Shaping a minibinder for a halobacterial output domain-containing protein

The starting design is an 86-residue minibinder with no reliably predicted placement on its target, a halobacterial output domain-containing protein from Actinomycetota. The target sequence may represent just one domain of that protein.

Starting design: GKVKVIDEDGKTEIYEPEDLVLDSVSGPKTDEEIEALVLSAALIFLFLNPKDAKNYSVEDATLKKLSDNEYEVTVKGKKHLIVLIQ

Target: MYELTWRYGDEHVTVPLRDLTPDGLLDAAANADMDYSIFSDLFLVRLLYSLTYQVLTHGRAEVSVDGVGELVVRRAA

A model of the two together, with the target as the first chain:
């Protein structure tokens, strides 16, 4: 179980992220009211992979996405 | 270097590390970073075959180091040979 935090401007939203899968990420994005309609399959895969890589190596991920904001993933307590 | 993935049917893909992550950097990696890259390559390979990939996560994968440049990653019973080239 993970948490996804979306930061944009001075605002942020934190929602559950059940797993590090494409469907898991899309469900979390929907729960955060993120406009993910512009994510191509290739971008979604690279985003998921970068998040997974950072979680595996550092226990936490942070990725900036132009036009979207910052995405933070950590393990839920 | 490059990362080669070979599945049980012999289907083969070759990735650059830069194609596998958004913020990859060049240079030496720790053993943990290499293993994370290897795991991620297997998962990306499976994701690009979309029939099964949507249900797989890092928690579904196990990794076995075979040699200095070869790893086996098993994802829910599906084996992948991962070869680090160069």

All structures and binding effects here are computed predictions, so experiments could show something different. Each candidate is made from, and compared with, the current lead, meaning the best design so far. Changes are always in the binder.

Q: What does E33I, in the second helix, do?

A: It is predicted to be harmful. Isoleucine replaces a negative charge with a branched hydrocarbon, but neither version has a dependable pose, so contacts cannot explain the result.

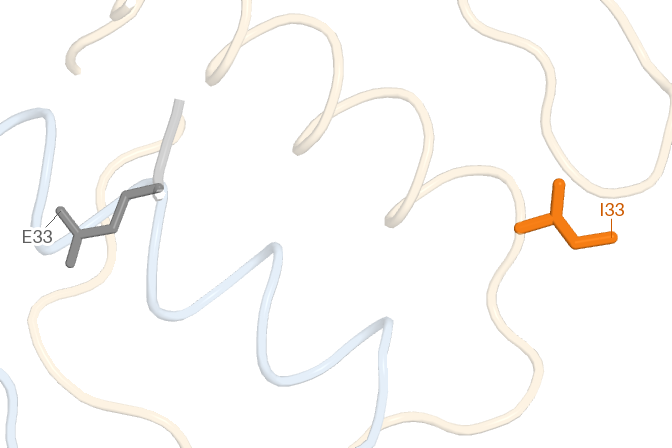
E33I, with the old side chain gray and the new one orange; target residues, blue when drawn, are too distant to appear. Throughout, dashed lines are the polar contacts of just the one model drawn; the discussion ignores those that don't recur across predictions.

Q: How do the loop changes E18Q and L20Q fare?

A: The candidate is predicted to bind worse. An acid and a hydrophobic residue both become neutral amides, and the placement stays too uncertain to suggest a reason. The starting design remains the current lead.

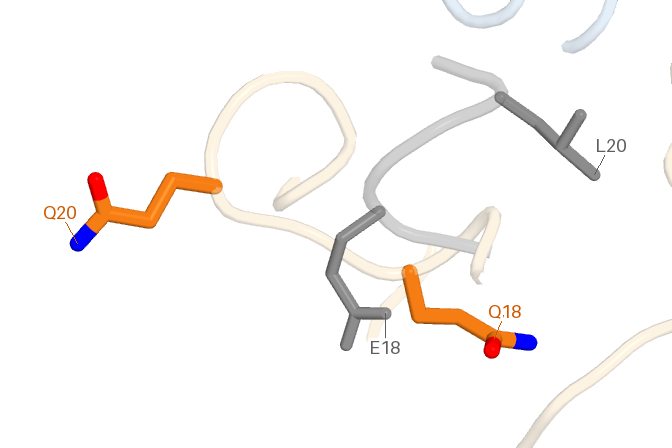
E18Q and L20Q, with no target residue near enough to draw.

Q: What about L20F in the loop, with S40V in the second helix?

A: The pair is expected to enhance affinity and becomes the current lead. A definite pose emerges, with V40 resting against target Y49, T52 and Y53, while F20 grazes target R46, Y49 and S50. Valine plausibly suits this tyrosine-rich helix face better than a small, polar serine, although either change could be responsible.

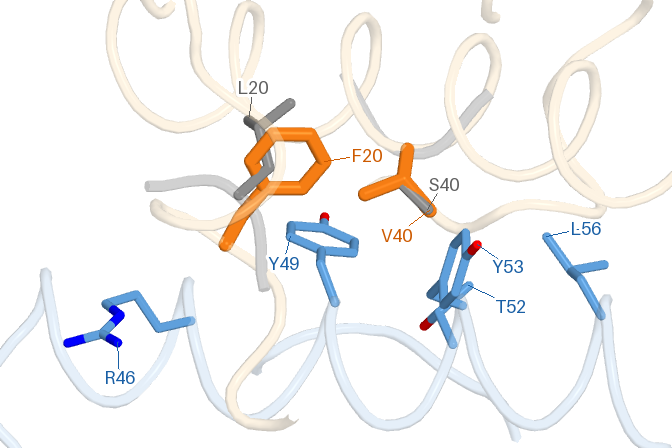
S40V and L20F with target R46, Y49, T52, Y53 and L56.

Q: What follows from V25F in the first helix and L39W in the second?

A: Predicted affinity is much lower. In the current lead, V25 has no lasting target contact and L39 only brushes target L56. With two large aromatic side chains the pose becomes uncertain, perhaps because one or both lack room.

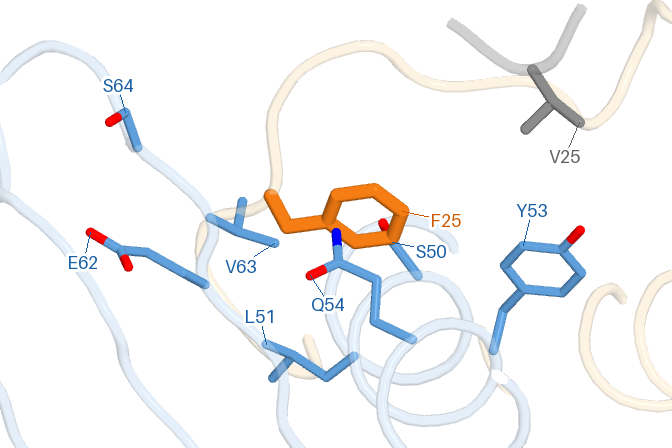
V25F overlaid on the earlier pose, near target S50, Y53, Q54 and V63.

Q: How does I44H, in the second helix, compare?

A: It is predicted to be helpful and is carried forward. I44 lies against target V45 and Y49, whereas H44 keeps only Y49. Elsewhere, a backbone hydrogen bond to target R46 passes from binder D19 to E18. Binder V21 moves from target Y53 to S50, binder V25 takes up Y53, and binder L22 leaves target V63. The benefit may come from histidine's ring meeting the tyrosine, or from this wider resettling.

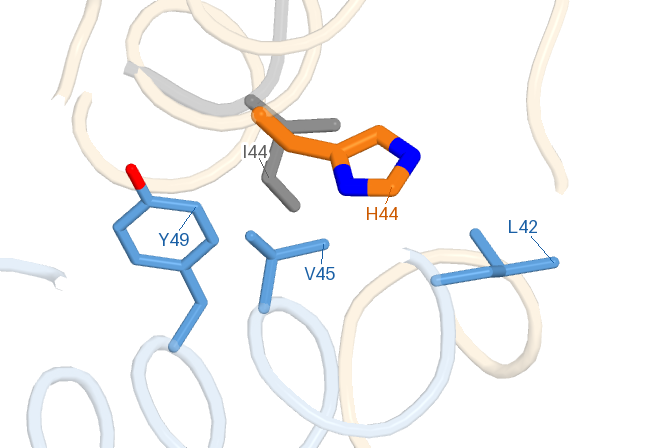
I44H with target L42, V45 and Y49.

Q: What happens with S24G and S26V in the first helix?

A: The pair is computed to be favorable and joins the current lead. Neither position holds a target contact before or after. Binder V21 gains target Y49 while binder L37 loses target Y53, so the effect is probably indirect, through the shape of the helix.

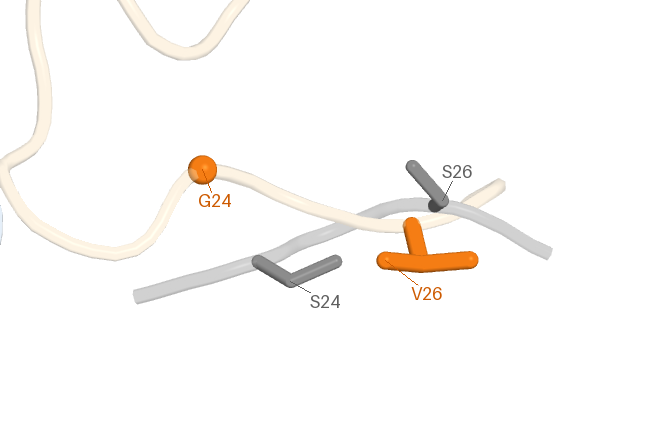
S24G and S26V, with no target residue within drawing range.

Q: What is the effect of F47R in the second helix?

A: It is expected to reduce affinity sharply. Arginine keeps phenylalanine's contact with target V45 and adds target P22. Binder D23 also forms a salt bridge with target R46, and binder L22 and V25 reach target S50. These gains do not explain the decline, a reminder that added contacts need not improve a design.

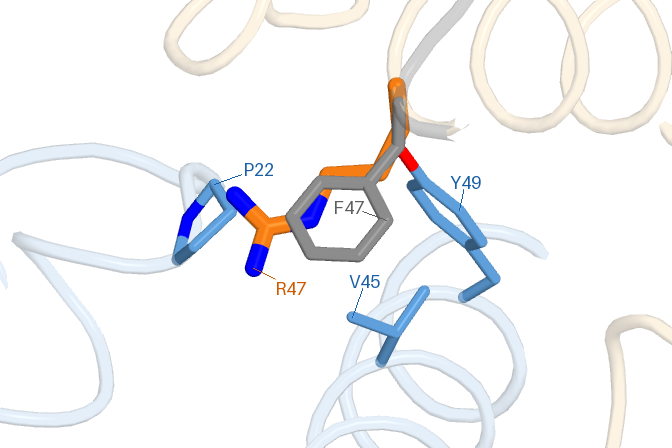
F47R with target P22, V45 and Y49.

Q: And A41N, in the same helix?

A: It is predicted to bind much worse. Alanine has no persistent contact, while asparagine lies against target Y49 and hydrogen bonds to it. Binder F20 and H44 gain packing too. However, binder E18, V21 and V25 lose their respective contacts with target R46, S50 and Y53, which may outweigh the new bond in this setting.

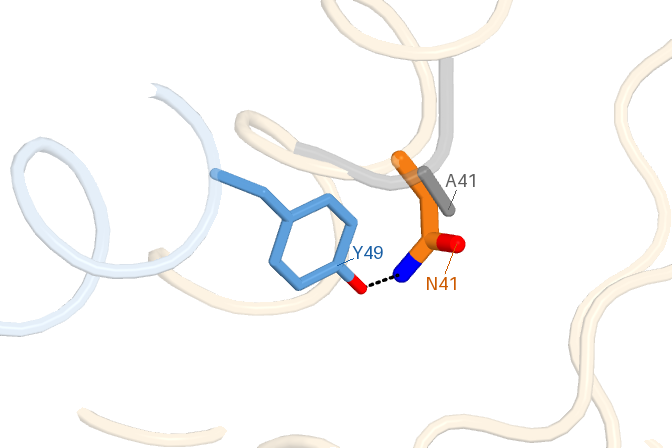
A41N beside target Y49.

Q: What comes of Y15F in the second strand, with P17A and V21E in the loop?

A: The set is computed to be strongly unfavorable. Positions 15 and 17 make no regular contact in either form. V21 sits against target Y49 and S50, but E21 only skims target Y53, and neighboring contacts reshuffle. A charge may be poorly suited here, though losing proline's rigidity could also matter.

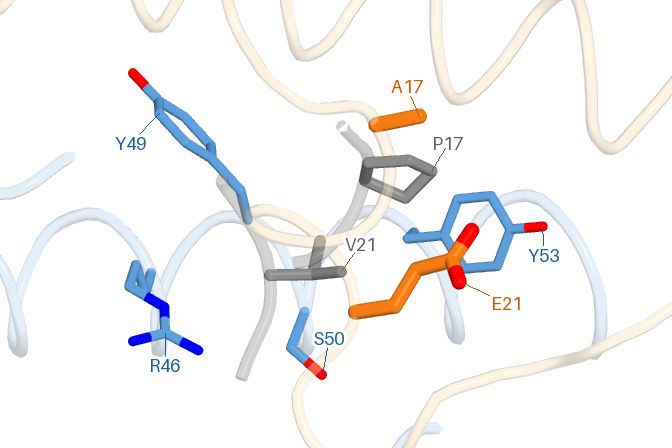
V21E and P17A with target R46, Y49, S50 and Y53.

Q: How does V21G in the loop fare with A41N and F47R in the second helix?

A: This candidate is predicted to bind better and becomes the current lead. G21 gives up valine's contacts with target Y49 and S50. N41 packs and hydrogen bonds with Y49, and R47 keeps target V45 while hydrogen bonding to the backbone of target L20. The backbone bond to target R46 returns from binder E18 to D19, binder F20 settles against target R46 and Y49, and binder L22 leaves target F43 and R46.

A41N and F47R are each predicted to be very harmful alone, so context matters. Glycine may let the loop adjust to accommodate them, but V21G is never tested by itself.

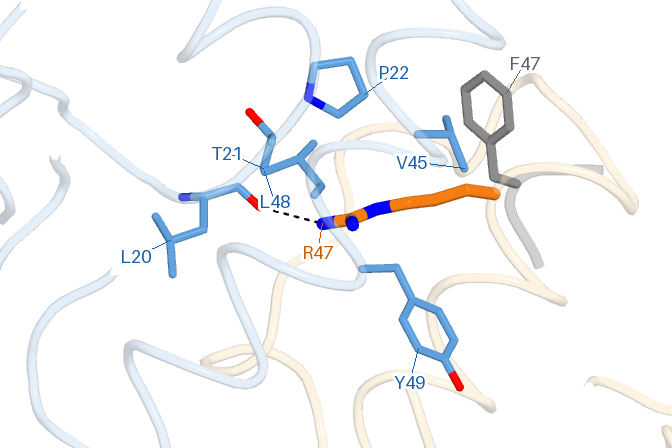
F47R with target L20, T21, P22, V45, L48 and Y49.

Q: What do V25S in the first helix and H44F in the second do?

A: Together they are predicted to be harmless, with no real gain, and are not kept. F44 meets target V45, R46 and Y49 just as H44 now does, suggesting that either ring can serve. S25 loses valine's contact with target Y53, and binder L37 loses Y53 too. Opposing effects could be cancelling.

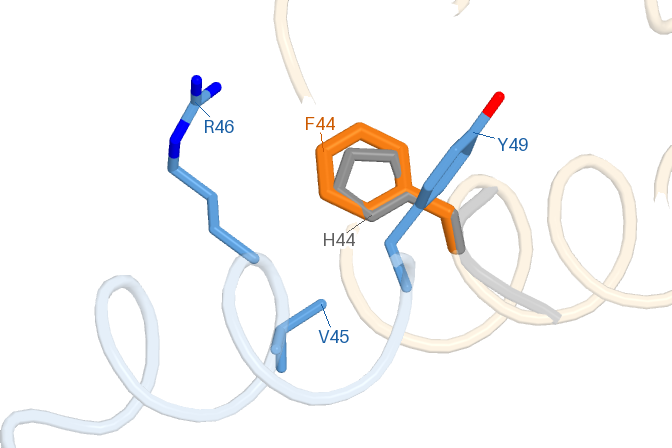
H44F with target V45, R46 and Y49.

Q: What about the loop change P17I?

A: Predicted affinity is far lower. P17 has only glancing contact with target Y49, yet with isoleucine the binder has no reliable placement. Proline restricts the backbone, so its role may be to shape the loop that carries binder D19 and F20.

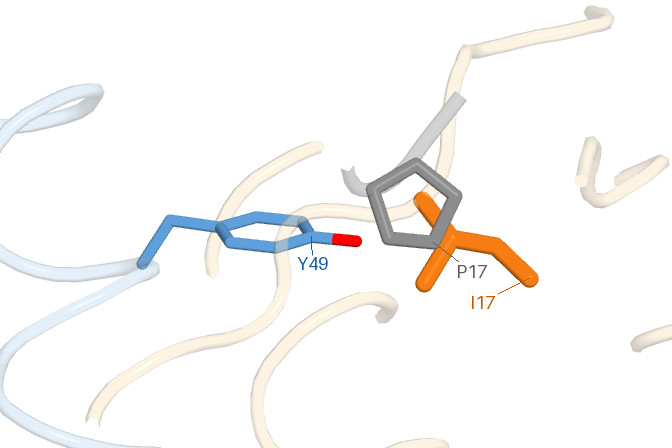
P17I overlaid on the earlier pose, beside target Y49.

Q: How do V40W in the second helix and N55Y in a later loop compare?

A: They are predicted to be very harmful, and the pose becomes uncertain. V40 nestles among target Y49, T52 and Y53, where tryptophan may be too large. N55 hydrogen bonds to target T21 and D23, including the D23 backbone, a network tyrosine is unlikely to reproduce. Either change could account for the decline.

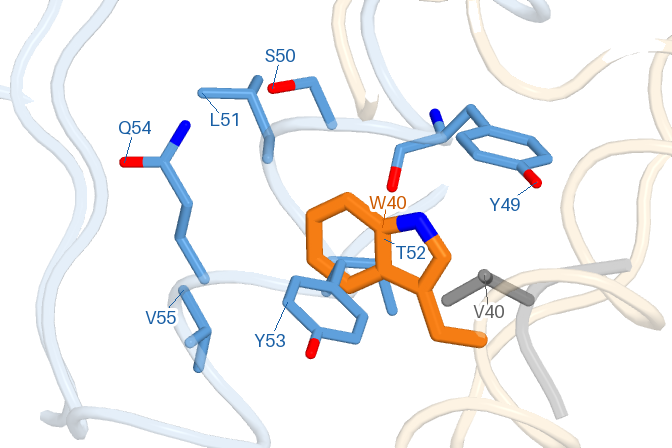
V40W overlaid on the earlier pose, with target residues including Y49, T52 and Y53.

Q: What happens when V40I accompanies the loop changes F20E and E59V?

A: The candidate is predicted to bind far worse, with no dependable pose. F20E removes the ring lying against target R46 and Y49, and E59V removes the group that hydrogen bonds to target Y2. V40I adds a carbon beside the target's Y49 and Y53. The individual costs cannot be separated.

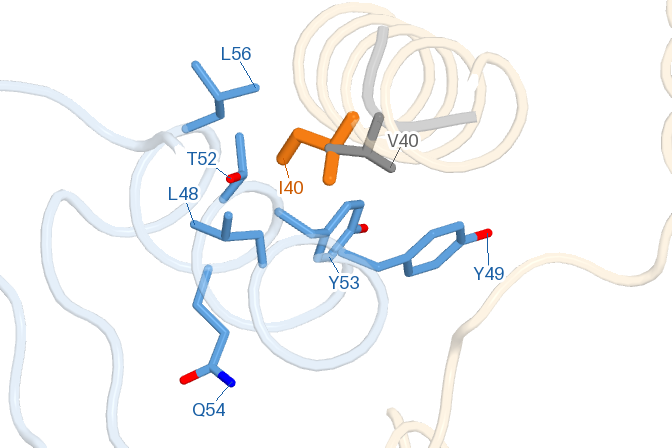
V40I overlaid on the earlier pose, near target Y49, T52, Y53 and L56.

Q: What is the effect of E32F and V40S, both in the second helix?

A: They are expected to reduce affinity greatly, and the placement is again uncertain. E32 only grazes target L56, whereas V40 is well seated on target Y49, T52 and Y53. Returning to serine plausibly sacrifices that hydrophobic packing, though the new phenylalanine may contribute.

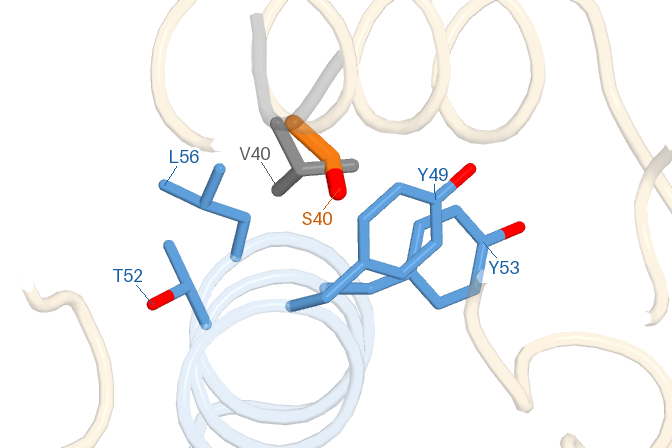
V40S overlaid on the earlier pose, with target Y49, T52, Y53 and L56.

Q: What does V26S, restoring a serine in the first helix, do?

A: Predicted affinity is essentially unchanged, and the current lead keeps V26. Neither side chain stays in contact with the target. This hints that S24G mattered more in the earlier pair, although the surrounding sequence has since changed.

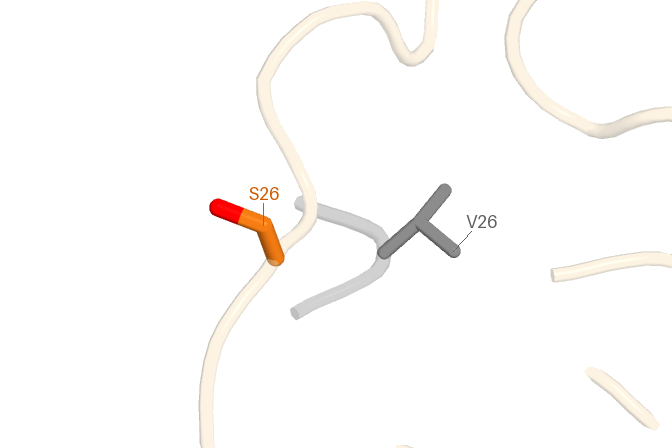
V26S, with no target residue close enough to show.

Q: How does N41L, in the second helix, fare?

A: It is computed to be strongly unfavorable. Leucine is similar in size and still touches target Y49, but cannot make asparagine's hydrogen bond. Binder D19, F20 and H44 also lose their hold on target R46. In this background, the amide seems to help align the surrounding interface.

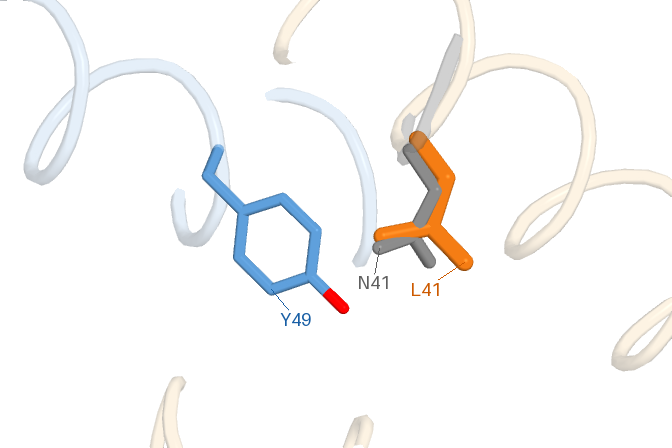
N41L beside target Y49.

Q: What follows from A36M in the second helix and V58L in a loop?

A: The pair is predicted to be very harmful, leaving no trustworthy pose. A36 fits against target Y53 and L56, while V58 lightly touches target Y2, T52 and L56. Both replacements remain hydrophobic but are larger, so crowding at either site is a possible cause.

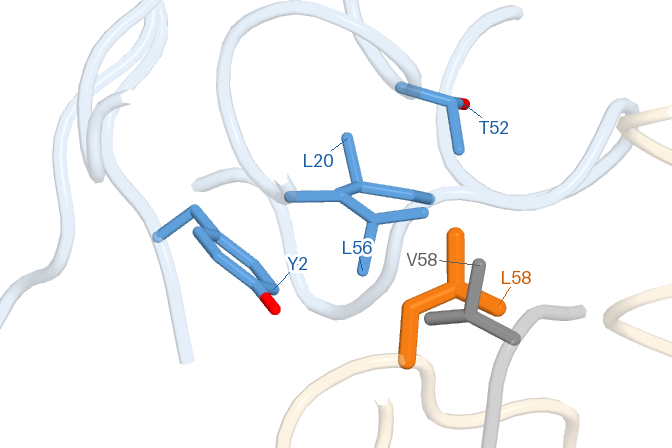
V58L with target Y2, L20, T52 and L56.

Q: What about the loop change P17A by itself?

A: It is predicted to bind much worse, with no settled placement. Proline's faint contact with target Y49 hardly explains so large an effect. Since small alanine and bulky isoleucine fare alike, backbone constraint is a likelier explanation than size.

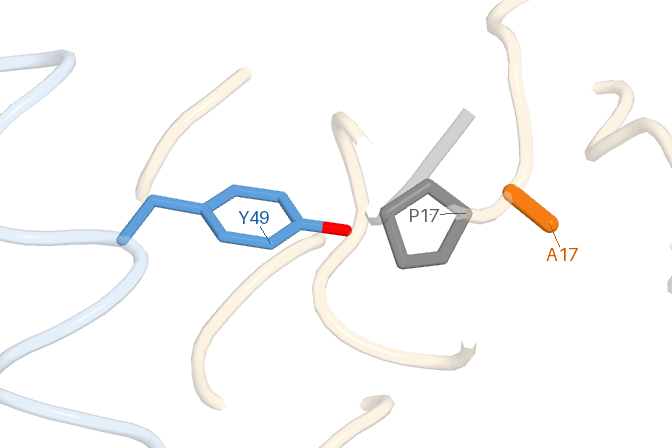
P17A overlaid on the earlier pose, beside target Y49.

The best design overall carries L20F, V21G, S24G, S26V, S40V, A41N, I44H and F47R. It is predicted to bind far better than the starting design, with a confidently modelled interface.

Final design: GKVKVIDEDGKTEIYEPEDFGLDGVVGPKTDEEIEALVLVNALHFLRLNPKDAKNYSVEDATLKKLSDNEYEVTVKGKKHLIVLIQ

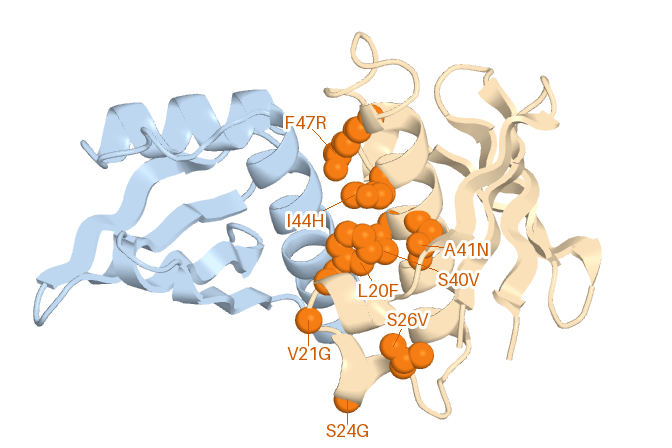
The whole final complex, with the target pale blue, the binder pale orange and side chains that differ from the start as orange spheres.

The predictions favor a binder that covers the target helix bearing V45, R46, Y49, T52, Y53 and L56. At the center, they favor compact hydrophobic side chains at binder A36 and V40, supported by binder L22, V25 and L37 on target Y53 and binder L48 on target V45. Around target Y49, they favor an aromatic residue at binder position 20, a hydrogen-bonding asparagine at 41, and a ring at 44, either histidine or possibly phenylalanine.

Polar contacts line the edges of the modelled interface. The backbone of binder D19 bonds to target R46, binder R47 to the backbone of target L20, binder N55 to target T21 and D23, and binder E59 to target Y2. Binder K54 forms salt bridges with target D23 and D41. N41 and R47 are favored when introduced together with G21, but not when added singly.

The predictions argue most directly against replacing binder P17 or exchanging N41 for leucine. With less certainty, because the changes come in groups, they also discourage extra bulk at binder positions 25, 36, 39 and 58, departures from valine at 40, acids at 20 or 21, and the loss of N55 or E59.